Target, a DJ-1/PfpI domain-containing protein from Candidatus Solincola (possibly a single domain of it): MDLSGKRIATLLGEGFQDQEALEPIGFFKSHGAEVTIVGEEKGAVHGLHGAILEAERTFNEANISEFDAIFIPGGRSPAYLRKFPDAVGFVRSFAETDKLIATICHAGQLLAAADLVKDLTLTGYPGIKEEMEQAGANFVDQPVVADRNVVSSRLPEDIPVFNEKVKELLSGKAKSSAA

Starting nanobody: QVQLVESGGGLVQAGGSLRLSCAVSGRTFSILFTGWFRQAPGKEREFVAGISSDGILRYVADSAKGRFTISRDNAKNSVYLQMDSLKPEDTALYYCAAMPLPYNWKLQDESLYAYWGQGTQVTVSS

Modelled complex:
């Protein structure tokens, strides 16, 4: 399987967007990845539409060296997480490894709090455009954007192309046209 | 082949509690999302709550939030629905059901559930 042996930390806070969390997690696991839910506390994290994901580790317990990528779904979760220094610090420290950071929807809010968006080309939920630009980002309206070690997408309809791009970048398989 | 057997239904007074059990047997228990549906007389069958085989994903319908808890016991290959603060409108036939590929976000869509139990009756009197 293309993601066999890959370890992905999914960063979750209260109010995550259910589809944006569940579909990528399912895709990564179905391709052989190990997915760990990381939150500010262990236990139940509630989505906007009834899903509950169990946070297995806290940001203090999670060692960035354990992971090959982080995944940040949208909803209210990024804005919730950016209030916690441990969450922001985890993202900032992980970014120093140059390993893949995969984001969708509102997730750019957490990247901005970690001072990671200046001069970065990214996409996201259209409603965060002004906020991202004020933080120095080059915000574009595209289904998926890859710049440096950051992959970003906008909305649930972008999840299929998002998933394929993450798989491509994380597995190391590049098509001649996609390099 | 997966088989699902419900138990724990019965008659209870309003405000009471019941615990429904779903014993899951067959070759693929570890890759399932197992949930509870209910059908009240004259109504459409509706999703109540469910849990993935790894225990990481749960889903609870709005009508059940705060009152019902879904859990699992891998050693017994069982899924439990703890129902507290029961109301007469919770009276229904409760079905255990299972879906392959547990991280499907359409967890309430009964058409995606491949395996079904026979149901257990819950009756809540006032």

The site ran from a helical stretch of the target, Gln19 to Lys29, across to a mostly extended segment, His49 to Glu56. The nanobody's CDR2 lay along that segment, with backbone hydrogen bonds from Ile56, Arg58 and the adjoining framework residue Val60 to the target's Glu54, Ile52 and Gly50, respectively. CDR3 rested on the helical stretch. Numbering is sequential along each chain, not by an antibody scheme, and every mutation is in the nanobody. All structures and binding outcomes were computational predictions, and none was measured experimentally.

Round 1 combined p.Ile56Phe/p.Leu57Ile/p.Arg58Phe. Ile56 had packed on the target's Glu56 and Leu57 on its Leu22 and Leu53, while Arg58 lay against its Ile52 and formed a salt bridge with its Glu54. The variant ranked far below the starting design, which remained the parent. No reliable pose emerged. Phenylalanine cannot make that salt bridge, but the two neighboring changes may also have mattered.

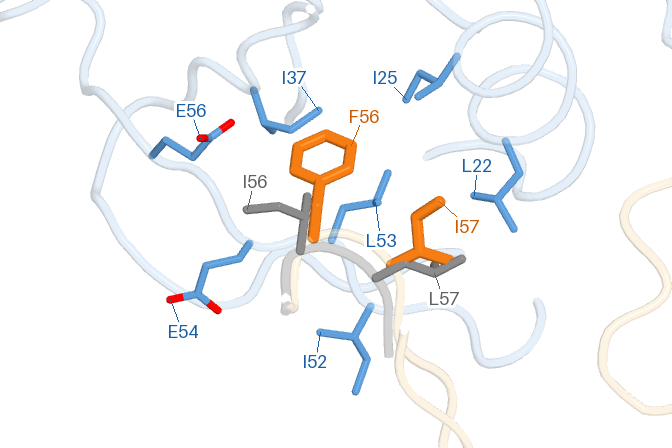
The p.Leu57Ile/p.Ile56Phe mutations on the earlier pose near target Leu22, Leu53 and Glu56, with old side chains gray, new ones orange and target residues blue. Here and below, any dashes link polar atoms that lie close in one sampled model; the description keeps to bonds found in a majority of the models.

In round 2, p.Asp54Ser/p.Leu57Ala replaced the aspartate paired with the target's Lys29 and the leucine against its Leu22 and Leu53. This was predicted to weaken binding greatly, and the complex could not be modelled with confidence. Giving up a charge pair and a hydrophobic contact together was a plausible cause.

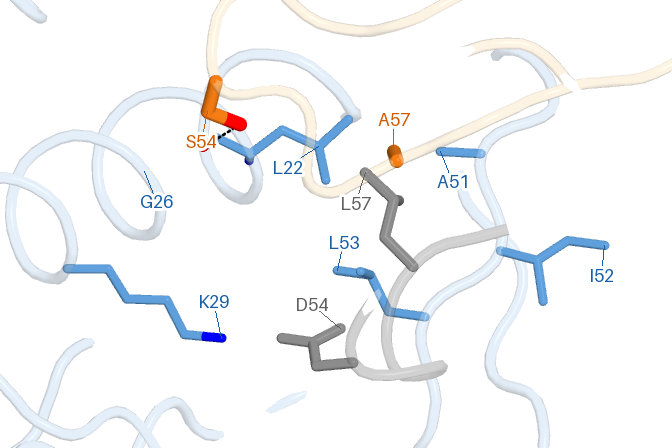
The p.Leu57Ala/p.Asp54Ser mutations with target Leu22, Lys29 and Leu53.

Round 3 made p.Asp54Thr/p.Tyr59Ser/p.Tyr103Phe. Asp54 had held the salt bridge to target Lys29. Tyr59 had covered the target's His49, Gly50 and Ala51, hydrogen bonding to the His49 backbone, and Tyr103 had lain on its Ile25, Gly26 and Lys29. The combination came out far behind in the prediction. Its placement was uncertain, so the lost charge, ring and hydroxyl all remained suspects.

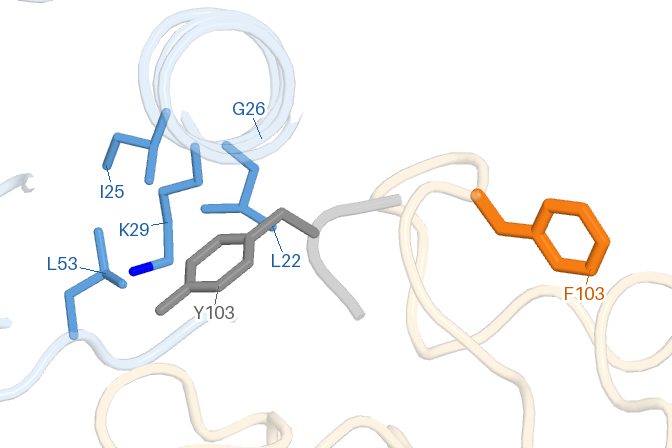
The p.Tyr103Phe mutation on the earlier pose beside target Ile25, Gly26 and Lys29.

Round 4 brought p.Ile56Leu/p.Pro102Glu/p.Trp105Val. Ile56 had touched the target's Glu56 and Trp105 its Gln19, while Pro102 had no lasting contact. The calculation favored this variant, and it became the parent. Leu56 kept the backbone bond to target Glu54 and packed on target Ile37 as well as Glu56. Val105 still met target Gln19, Glu102 stayed clear of the interface, and Tyr59 no longer packed on target His49. Moving the side-chain branch outward may have let Leu56 reach more hydrophobic surface, though its share of the gain was not isolated.

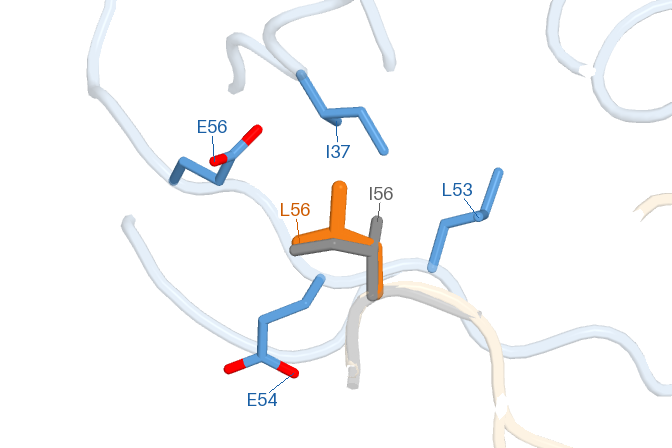
The p.Ile56Leu mutation with target Ile37, Glu54 and Glu56.

Round 5 tried p.Arg58Thr/p.Tyr59Glu/p.Tyr103Trp. In the new parent, Arg58 still engaged the target's Ile52 and Glu54, Tyr59 covered its Gly50 and Ala51, and Tyr103 touched its Leu22, Ile25, Gly26 and Lys29. The variant ranked far worse and found no convincing pose. Removing a positive charge and adding a negative one near target Glu54 probably suited this acidic segment poorly.

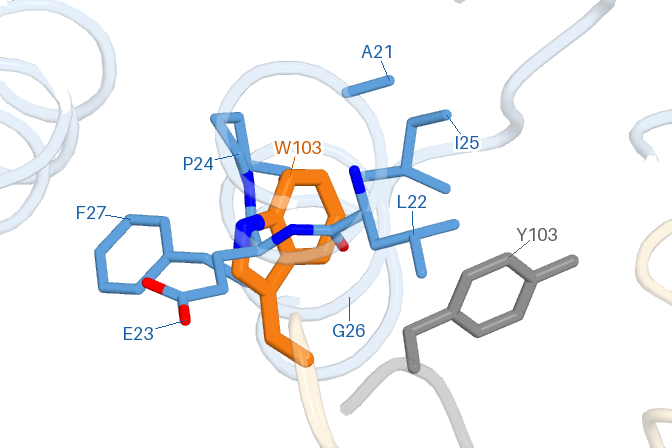
The p.Tyr103Trp mutation on the earlier pose among target Leu22, Ile25 and Gly26.

In round 6, p.Tyr59Phe/p.Tyr103Arg/p.Val105Ile changed the residues lying, respectively, on the target's Gly50 and Ala51, on its helix from Leu22 to Lys29, and on its Gln19. A large loss of binding was predicted. Phe59 kept its contacts and added target Leu22, but Arg103 shifted to target Ser30 and Ile105 only grazed target Glu23. Although CDR2 gained contacts through Leu56 and the framework through Val60, the Asp54 salt bridge disappeared. An arginine near target Lys29 may have been repelled, unsettling the helical side of the interface.

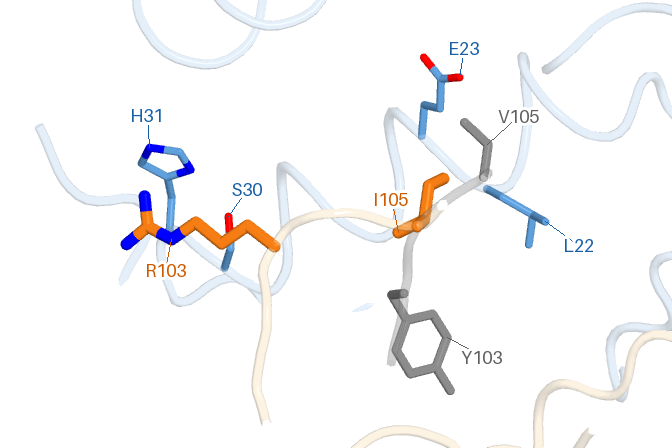
The p.Tyr103Arg/p.Val105Ile mutations near target Glu23 and Ser30, with the old binder laid onto the new pose.

Round 7 joined p.Leu57Ile/p.Tyr59Ser/p.Tyr103Phe. Leu57 and Tyr103 had both touched the target's Leu22, and Tyr59 its Gly50 and Ala51. The calculation strongly disfavored the set and gave no trustworthy pose. The last two mutations had also appeared in round 3, so keeping Asp54 was not enough to rescue them, at least alongside Ile57.

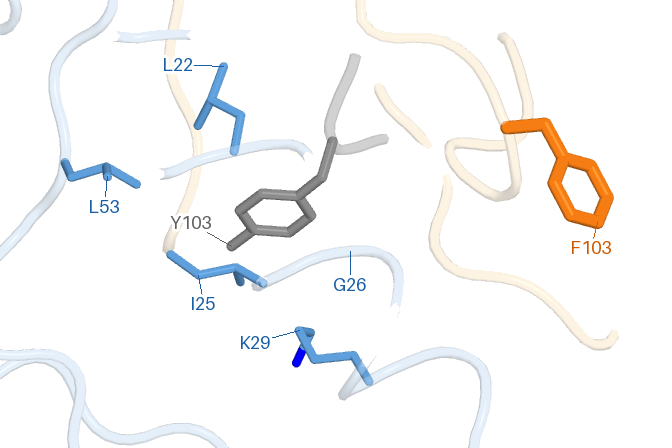
The p.Tyr103Phe mutation on the earlier pose with target Leu22, Ile25 and Leu53.

Round 8 introduced p.Leu56Phe/p.Arg58Lys/p.Val105Thr, where Leu56 had packed on the target's Ile37 and Glu56, Arg58 on its Ile52 while pairing with its Glu54, and Val105 on its Gln19. This ranked far lower than the parent. Both backbone bonds survived, and Thr105 touched target Asp18 and Gln19. However, Phe56 lay on target Glu54 and Glu56 without reaching Ile37, and Lys58 made neither the salt bridge nor the packing contact. Positive charge alone seemed unable to replace the reach and flat guanidinium group of arginine.

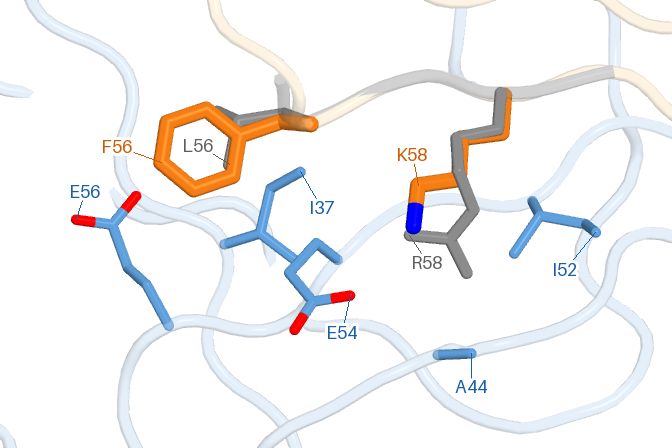
The p.Leu56Phe/p.Arg58Lys mutations with target Ile37, Ile52, Glu54 and Glu56.

With p.Leu56Ser/p.Tyr59His, round 9 altered the side chain on the target's Ile37 and Glu56 and the ring over its Gly50 and Ala51. The pair fell far behind in the prediction, with no dependable pose. Smaller, more polar residues presumably buried less surface at both ends of the CDR2 strand.

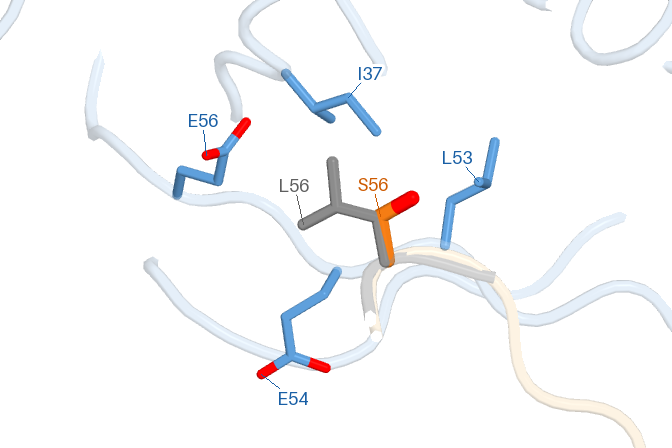
The p.Leu56Ser mutation on the earlier pose near target Ile37 and Glu56.

Round 10 paired p.Gly55Phe/p.Tyr103Gly. Gly55 had only brushed the target's Glu54, whereas Tyr103 had spanned its helix from Leu22 to Lys29. Predicted binding weakened sharply. Phe55 still only brushed Glu54, and Gly103 scarcely reached target Gly26 and Phe27. Val105 lost target Gln19, though Val60 made its backbone bond to target Gly50. Target Gly26 has no side chain and leaves room on the helix for a ring, so emptying that space likely loosened CDR3.

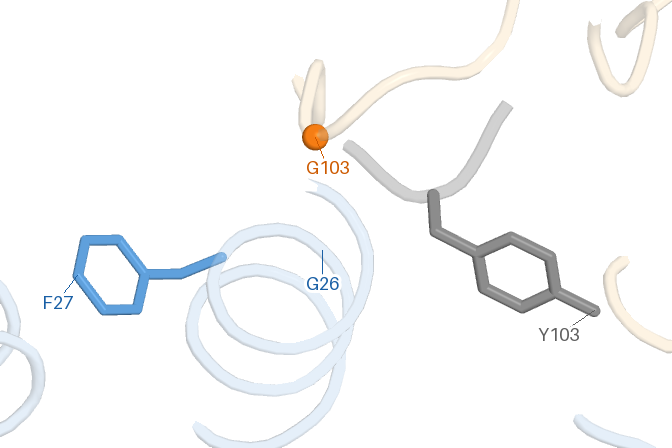
The p.Tyr103Gly mutation near target Gly26 and Phe27, with the old binder laid onto the new pose.

Round 11, p.Leu56Ser/p.Tyr59Asn/p.Tyr103Val, shortened the side chains covering the target's Ile37, its Gly50 and Ala51, and its helix around Gly26. It ranked much worse, and the model could not place it confidently. Reduced packing at three separate points was a likely reason.

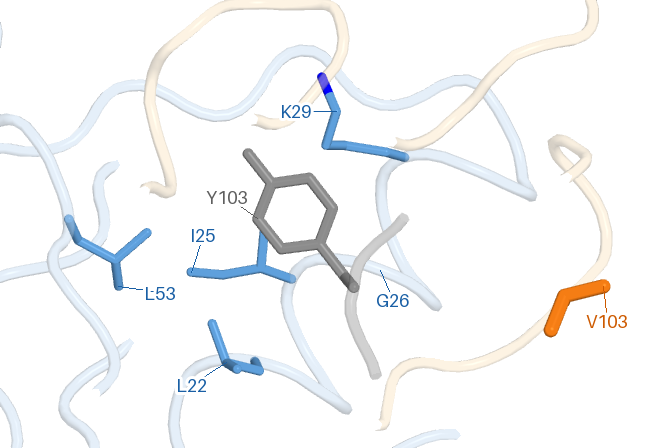
The p.Tyr103Val mutation on the earlier pose beside target Leu22, Ile25 and Gly26.

In round 12 came p.Arg58Thr/p.Tyr103Met/p.Val105Asn, replacing the partner of the target's Glu54 and Ile52, the ring on its helix and the contact with its Gln19. The variant was heavily disfavored by the calculation and lacked a settled pose. Threonine could not supply the salt bridge, and flexible methionine may have been a poor substitute for a flat ring.

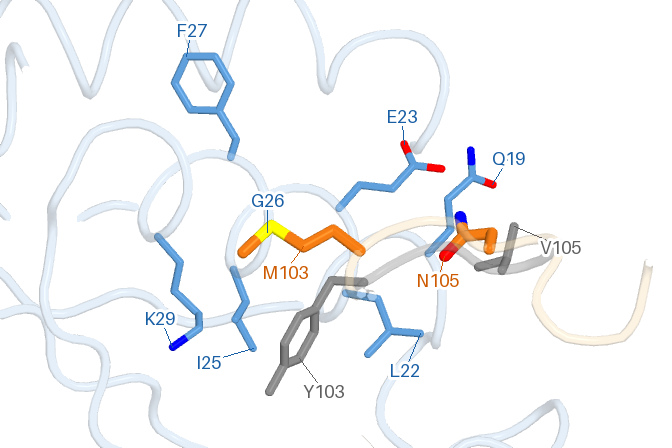
The p.Tyr103Met/p.Val105Asn mutations on the earlier pose with target Gln19, Leu22, Gly26 and Lys29.

Round 13 used p.Tyr59Leu/p.Tyr103Ile to put aliphatic residues where rings had covered the target's Gly50 and Gly26. It ranked far below the parent, again without a credible pose. Hydrophobicity alone was apparently insufficient at one or both positions.

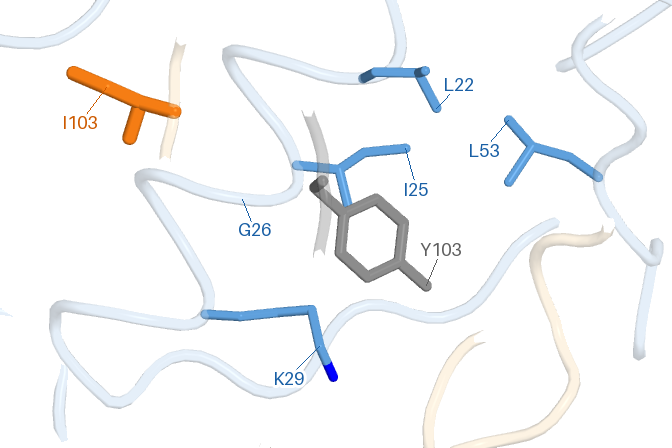
The p.Tyr103Ile mutation on the earlier pose near target Ile25, Gly26 and Lys29.

Round 14 made p.Asn104Ser/p.Asp109Tyr/p.Ala114Gln in CDR3. Asn104 had just grazed the target's Leu22, and the other two had no persistent contact. This variant came out ahead in the prediction and replaced the parent. Ser104 still only grazed Leu22, and Tyr109 and Gln114 remained off the target, so these contacts did not explain the gain.

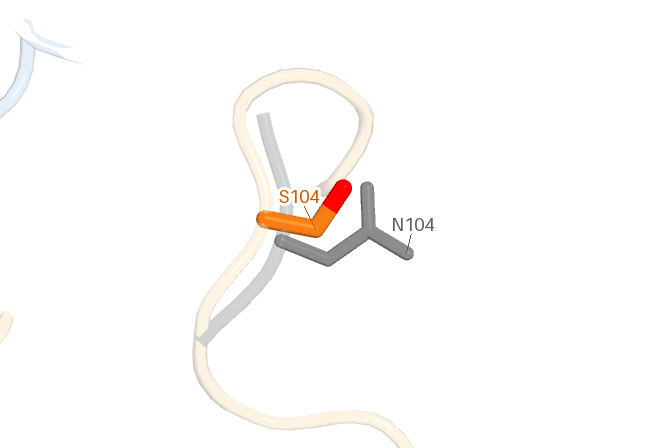
The p.Asn104Ser mutation, with no target residue near enough to draw.

Round 15 combined p.Asp54Tyr/p.Val105His. Asp54 had paired with the target's Lys29, and Val105 by then packed on its Asp18 as well as Gln19. The changes were predicted to weaken binding substantially, and no firm pose was found. As with serine and threonine at position 54, the missing carboxylate was a plausible cause, though histidine may also have fitted poorly.

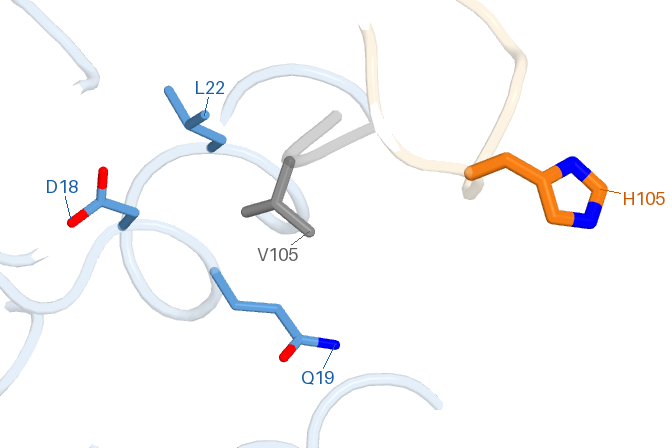
The p.Val105His mutation on the earlier pose with target Asp18, Gln19 and Leu22.

Round 16 introduced p.Met99Ser/p.Gln108Ile at two CDR3 positions with no regular target contact. The variant ranked higher than the parent and was kept. Neither new residue engaged the target steadily. An effect on loop shape was possible, but the contacts offered no explanation.

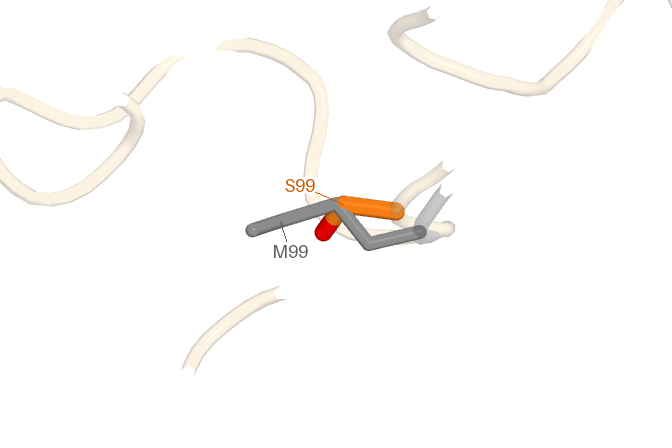
The p.Met99Ser mutation, with no target residue close enough to show.

That design, carrying the mutations of rounds 4, 14 and 16, was the best overall. It ranked far above the start, with a confidently modelled interface.

Final nanobody: QVQLVESGGGLVQAGGSLRLSCAVSGRTFSILFTGWFRQAPGKEREFVAGISSDGLLRYVADSAKGRFTISRDNAKNSVYLQMDSLKPEDTALYYCAASPLEYSVKLIYESLYQYWGQGTQVTVSS

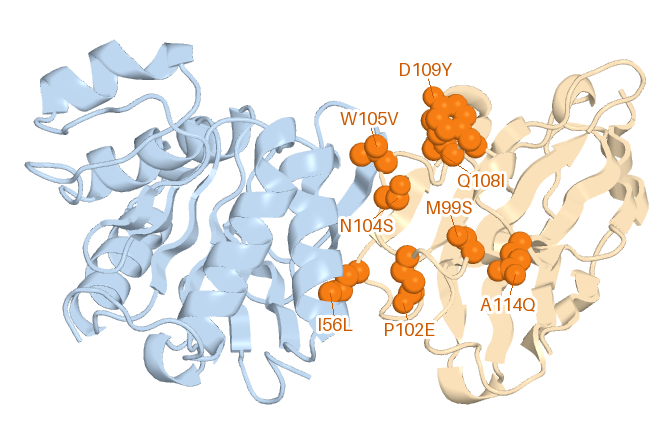
The final complex, with the target pale blue, the binder pale orange and side chains differing from the start as orange spheres.

For this target, the predictions favored a CDR2 strand bonded to the backbone of target Ile52 and Glu54, with Asp54 facing target Lys29 and Arg58 facing target Glu54. They favored Leu56 reaching target Ile37, and Leu57 against target Leu22, Ala51 and Leu53. Tyrosines were preferred over the two glycine patches, Tyr59 at target Gly50 and Tyr103 at target Gly26, while a compact Val105 sufficed beside target Asp18 and Gln19. Variants that removed either salt bridge, shrank the leucines or replaced either tyrosine were all strongly disfavored, even with conservative substitutions. Because mutations always came in groups, these preferences were inferences, and the safer room for change appeared to lie in CDR3 positions with little or no target contact.